The target is an anti-sigma factor antagonist from Streptacidiphilus.

Target sequence: MTIQWHLTTRQEADVLQITGYLGDDAVHRFSGAVGWALARGQGPLLLDLSRLKGWSAGGRDAVADAAAQLAEQGRRLELVAGPGDPDLPPPADLTVHADLASALTAHAGPTVDGSVWHSSHWRD

Starting nanobody, numbered sequentially along its chain: EVQLAESGGGLVEPGGSLRLSCAASGRTFDIFMMGWGRQAPGKQRELVATIDSDGETLYVDSVKGRFTISRDNAKNTVYLQMNSLKPEDTAVYYCNAWYYEDRYKFSQSWGQGTQVTVSS

The predicted pose of the binder on its target:
Amino acid sequence: MTIQWHLTTRQEADVLQITGYLGDDAVHRFSGAVGWALARGQGPLLLDLSRLKGWSAGGRDAVADAAAQLAEQGRRLELVAGPGDPDLPPPADLTVHADLASALTAHAGPTVDGSVWHSSHWRD
Amino acid sequence: EVQLAESGGGLVEPGGSLRLSCAASGRTFDIFMMGWGRQAPGKQRELVATIDSDGETLYVDSVKGRFTISRDNAKNTVYLQMNSLKPEDTAVYYCNAWYYEDRYKFSQSWGQGTQVTVSS
């Protein structure tokens, strides 16, 4: 099982959506998506987990590491929702929004469509 | 560290073709994605195409249908086939690799670049 991802660049924040299961064998795909986000944007990155079915401890750790890498560039990683696993909650030091609309509102102003990138099997 | 060596650049007329090659060495087992970027005069370097360890490819819109990224069976060499070249494709093309330095922390390396000039 792996993930699919979809990156939208926006004026106030970039949005990286992921679906599937972020297990240890999917981390390289997540890192690739983060690499594209690092290359394309400058502001906060919203990681939308609302359609993610779950993650391993390794997948969760990869999200924490991505947040640290973004922070080194002066960018924030913030989460939208989560897989809802009580044994593997989101990293405690990351902001978690209930939904994407709330996250976008927190960064002020309406969403303006930008460039879109996605994995080969992404489904809307 | 990962070292990258590009080749295959040159001067070509509009509508022509070139094939770029890039060989990776060093910590190649830790590479999870390779690609190509380019830097035109007076512009910032931009990613153009990537291929990951699963063989999944991604392109910027300006090159879709004209450029094809591929890799050989060793997965340490990638190619960029550039067809229907336009003057706006003129740039230094850089090979790029993403690799893990530690568990999930990653870095990228760029090669020294190869010049592609599209001019009549």

All the structures and outcomes here are computed, and none has been tested by experiment.

## Design 1: E56Y/F106N

We begin with E56Y/F106N. The binder's E56, in CDR2, forms a salt bridge with target R29 and hydrogen-bonds to S120, while F106, in CDR3, rests against target S31, V34, G35, L38 and Q69. The pair is predicted to be strongly deleterious. The model cannot place the binder reliably. A small polar asparagine probably suits that largely nonpolar patch poorly, though either change could be responsible.

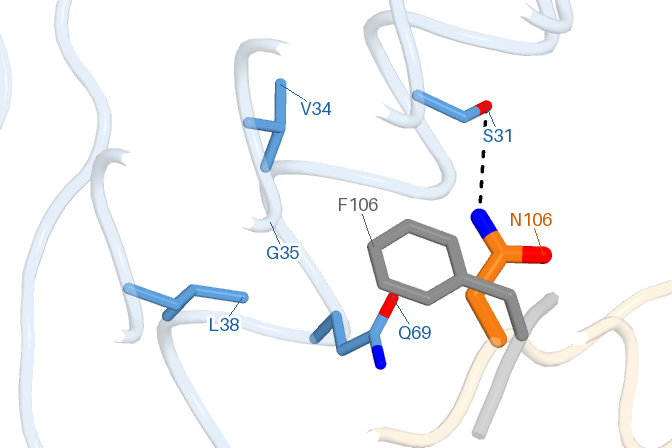
F106N beside target S31, V34, G35, L38 and Q69, with the old side chain gray, the new one orange and target residues blue. Throughout, dashed lines are the polar contacts of just the one model drawn; the text counts only contacts that most of the models share.

## Design 2: D52R/L58I

Both changes fall in CDR2, where D52 grazes target R29 and L58 lies against target W5 and W36. By the model, this design is far less likely to bind. No dependable complex emerges, and repulsion between the new arginine and R29 is only one possible cause.

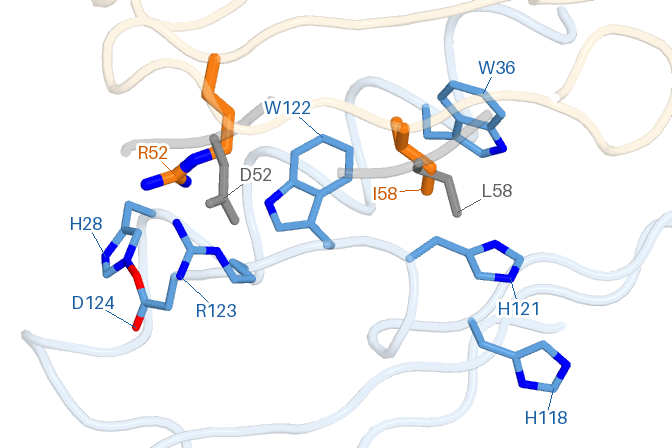
L58I and D52R, with target residues including H28, W36 and W122.

## Design 3: L58W/Y104V

Here L58W alters that same tryptophan contact, and Y104V replaces a CDR3 ring touching target V27, G58, D61, A62 and D65. The combination is predicted to be severely damaging. Its placement is uncertain: tryptophan may crowd one site, or valine may underfill the other.

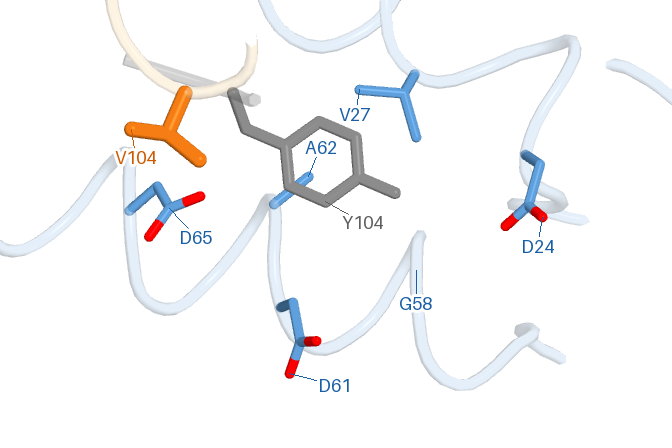
Y104V among target D24, V27, G58, D61, A62 and D65.

## Design 4: E56S

Now we change only E56, the partner of target R29 and S120. The model finds E56S less likely to bind. Serine hydrogen-bonds to R29 but loses the salt bridge and the S120 contacts, so it may offer too little reach and surface.

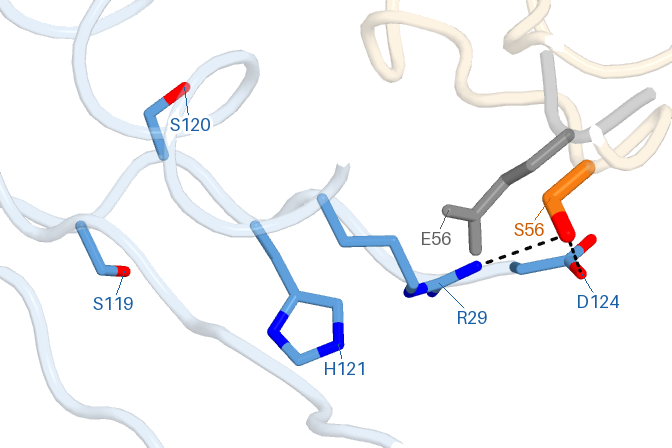
E56S near target R29, S119, S120, H121 and D124.

## Design 5: T50R/D52Y

In CDR2, T50 sits against target W36 and hydrogen-bonds to it, while D52 only brushes target R29. Making T50R/D52Y is predicted to be highly deleterious. The model settles on no clear arrangement, perhaps because these much larger side chains lack room.

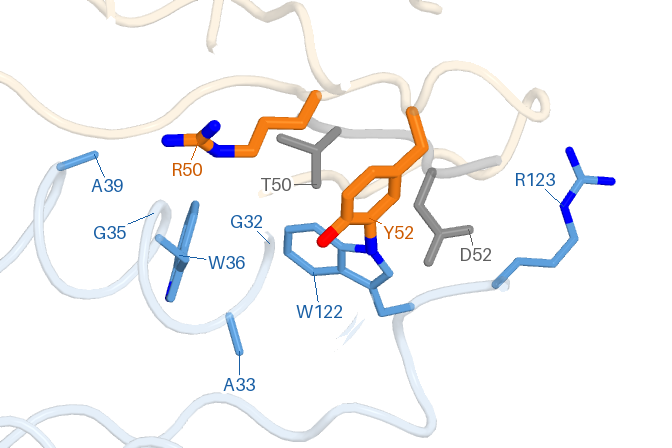
T50R and D52Y, with target residues including G32, G35, W36 and A39.

## Design 6: Y104F/F106Y

This design removes a hydroxyl from Y104, which reaches from target V27 to D65, and adds one to F106, beside target V34 and L38. The exchange is predicted to be damaging. F104 loses target D61 and A62. Y106 makes a backbone hydrogen bond with Q69 but leaves V34, G35 and L38. Both rings appear to sit less snugly.

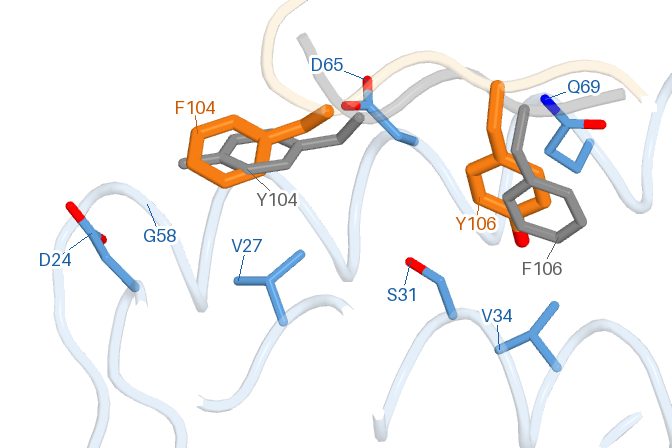
Y104F and F106Y, with target residues including V27, V34, D65 and Q69.

## Design 7: M33H

Turning to CDR1, M33H replaces a methionine lying against target G32 and W36. This change alone makes the nanobody much less likely to bind, by the model. No trustworthy complex is found, suggesting that a stiff polar ring cannot replace a flexible nonpolar chain here.

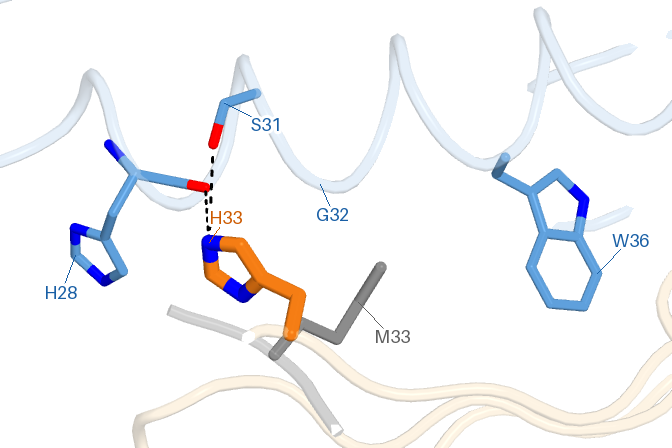
M33H beside target H28, S31, G32 and W36.

## Design 8: Y59T/Y104F

The binder's Y59, in CDR2, hardly reaches target W117, whereas Y104 is well seated between target V27 and D65. Together, Y59T/Y104F are predicted to be deleterious. T59 makes no lasting contact, and F104 keeps only D65. The tyrosine hydroxyl may help seat ring 104, but the paired change prevents a firm conclusion.

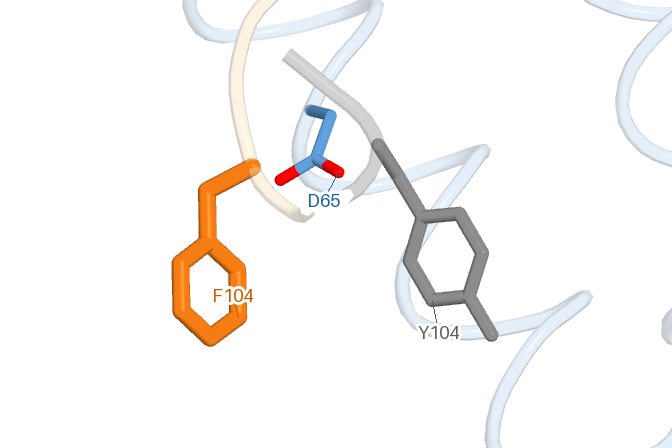
Y104F near target D65, with the old binder superimposed on the new pose.

## Design 9: F106Y

Next comes F106Y by itself, at the ring covering target S31, V34, G35, L38 and Q69. The predicted effect is severely damaging. Tyrosine again gives up V34, G35 and L38, and binder Y100 stops resting against target S31. A backbone hydrogen bond with Q69 and a new salt bridge from binder E46 to target R40 do not compensate. The nonpolar patch probably resists burying a hydroxyl, although the contacts do not explain why design 6 suffers less.

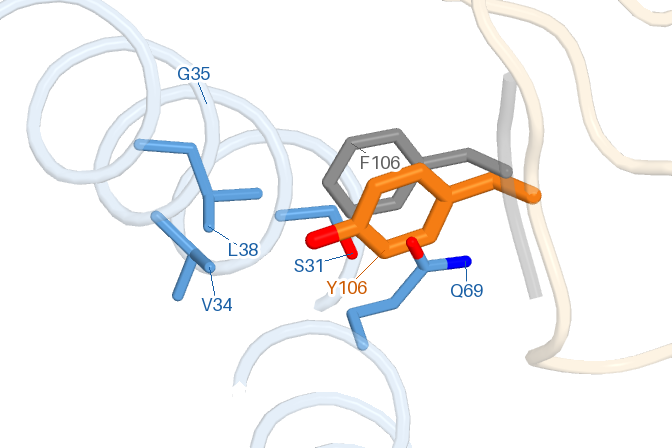
F106Y beside target S31, V34, G35, L38 and Q69.

## Design 10: D52P/Y59N

These changes replace two marginal contacts, binder D52 with target R29 and binder Y59 with target W117. According to the model, D52P/Y59N is far less likely to bind. Its position on the target is unresolved. Such light contacts explain little, though proline could distort CDR2.

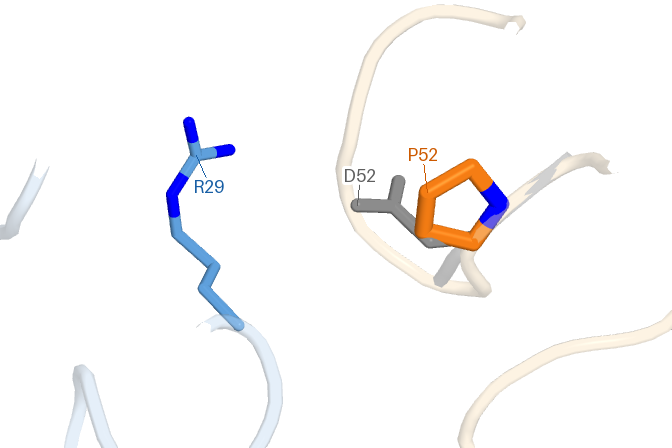
D52P near target R29, with the variant superimposed on the earlier design's pose.

## Design 11: K105R

In CDR3, K105 forms a salt bridge with target E72. K105R is predicted to be beneficial, and it replaces the starting sequence as the best design so far. Arginine keeps the bridge, and binder Y100 gains contact with target H28. The broader side chain may settle the loop better against the target's helices.

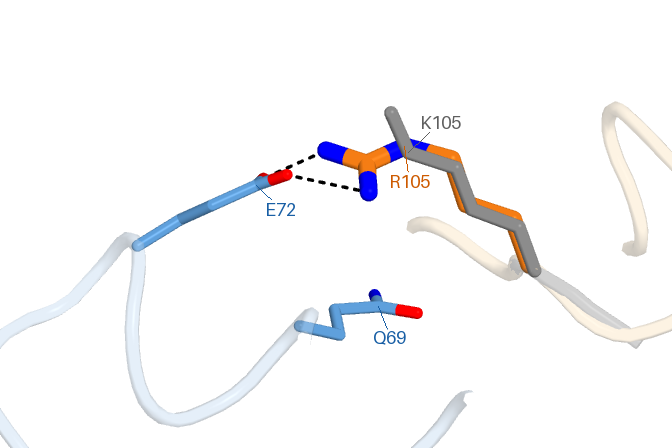
K105R beside target Q69 and E72.

## Design 12: E56F/L58V

With R105 in place, we make E56F/L58V. In this background, E56 only skims target R29, and L58 still touches target W5 and W36. The pair is predicted to be advantageous and is carried forward. F56 lies against target R29 and S119, while V58 keeps both tryptophans. Binder D52 gains target H28, although M33 loses W36. An aromatic face against arginine plausibly beats a poorly engaged glutamate, but neither change can take sole credit.

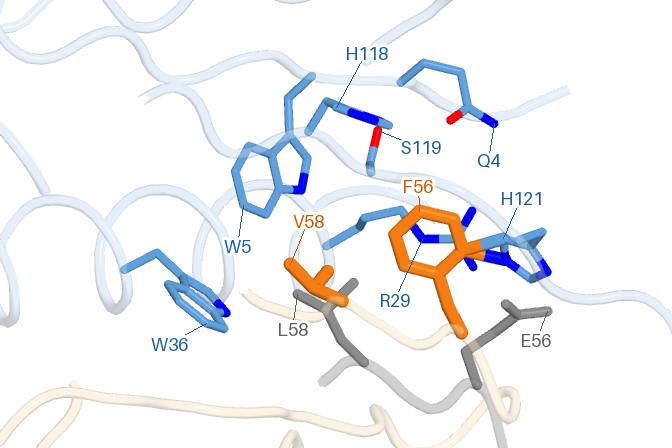
E56F and L58V, with target residues including W5, R29, W36 and S119.

## Design 13: F29S/S53I

The binder's F29, in CDR1, has no consistent target contact, and S53, in CDR2, just grazes target H28. With F29S/S53I the nanobody is more likely to bind, by the model, and both changes stay. S29 remains out of contact, while I53 rests against H28. Added nonpolar surface on the histidine ring is a plausible reason, though position 29 could contribute indirectly.

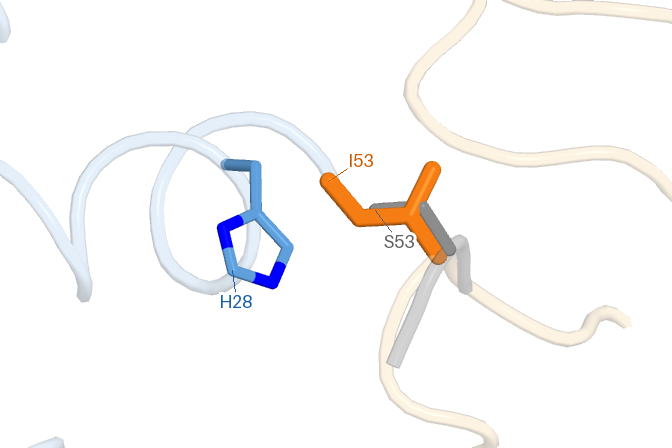
S53I beside target H28.

## Design 14: R105Y

R105 now lies along target D65 and A68 while pairing with E72. R105Y is predicted to be neutral, so the best design so far keeps its arginine. Tyrosine loses the salt bridge but touches D65, A68 and Q69. Broader contact with the helix may make up for the missing charge.

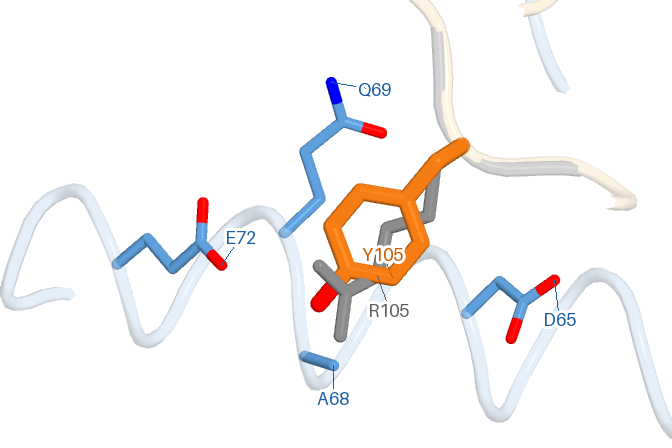
R105Y beside target D65, A68, Q69 and E72.

## Design 15: D54N

The binder's D54, in CDR2, hydrogen-bonds to target H28 and forms a salt bridge with R29. D54N is predicted to be strongly deleterious and is not kept. Asparagine preserves the hydrogen bond but loses the bridge. Over in CDR3, R103 and Y104 also lose interactions with target D61 or D65. Since the shape hardly changes, the negative charge probably helps position the whole binder.

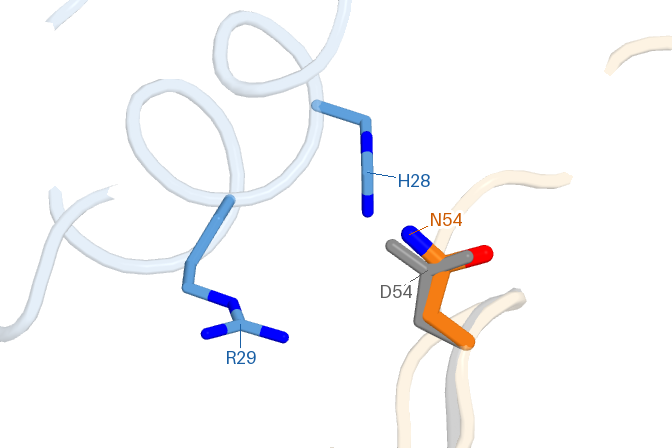
D54N beside target H28 and R29.

## What this target wants

The best overall is design 13, carrying F29S/S53I/E56F/L58V/K105R. It has a confidently modelled interface and is far more likely to bind than the start, by the model.

Final sequence: EVQLAESGGGLVEPGGSLRLSCAASGRTSDIFMMGWGRQAPGKQRELVATIDIDGFTVYVDSVKGRFTISRDNAKNTVYLQMNSLKPEDTAVYYCNAWYYEDRYRFSQSWGQGTQVTVSS

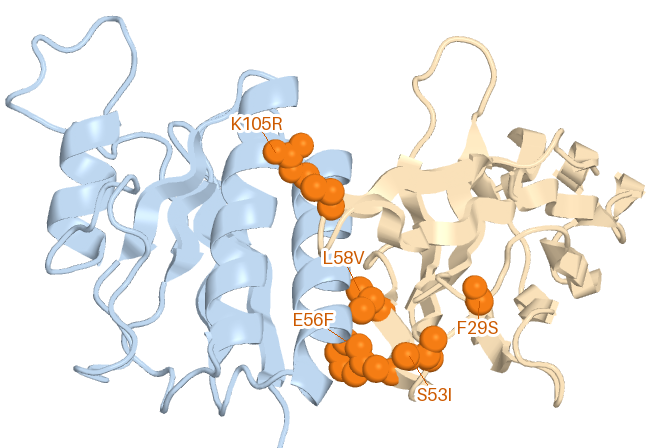
The final complex, with the target pale blue, the binder pale orange and side chains that differ from the start as orange spheres.

Around target H28 and R29, the predictions favor a negative charge at binder position 54, supported by D52 and flanked by nonpolar I53 and aromatic F56. Near target G32 and W36, they favor flexible M33, small T50 and a modest aliphatic residue at 58, with framework L47 and V60 also covering W36.

In CDR3, the predictions favor an unsubstituted phenyl ring at 106 against target V34, G35 and L38 and, less certainly, tyrosine at 104. Binder Y100 hydrogen-bonds to target S31, and R103 pairs with target D61 and D65. Position 105 accepts a broad side chain, either arginine or tyrosine.

They disfavor neutralizing D54, adding a hydroxyl to F106, putting histidine at 33 and shrinking 56 to serine. Bulky replacements at 50, 52 or 58 and proline at 52 also look risky, though each appears only alongside another change.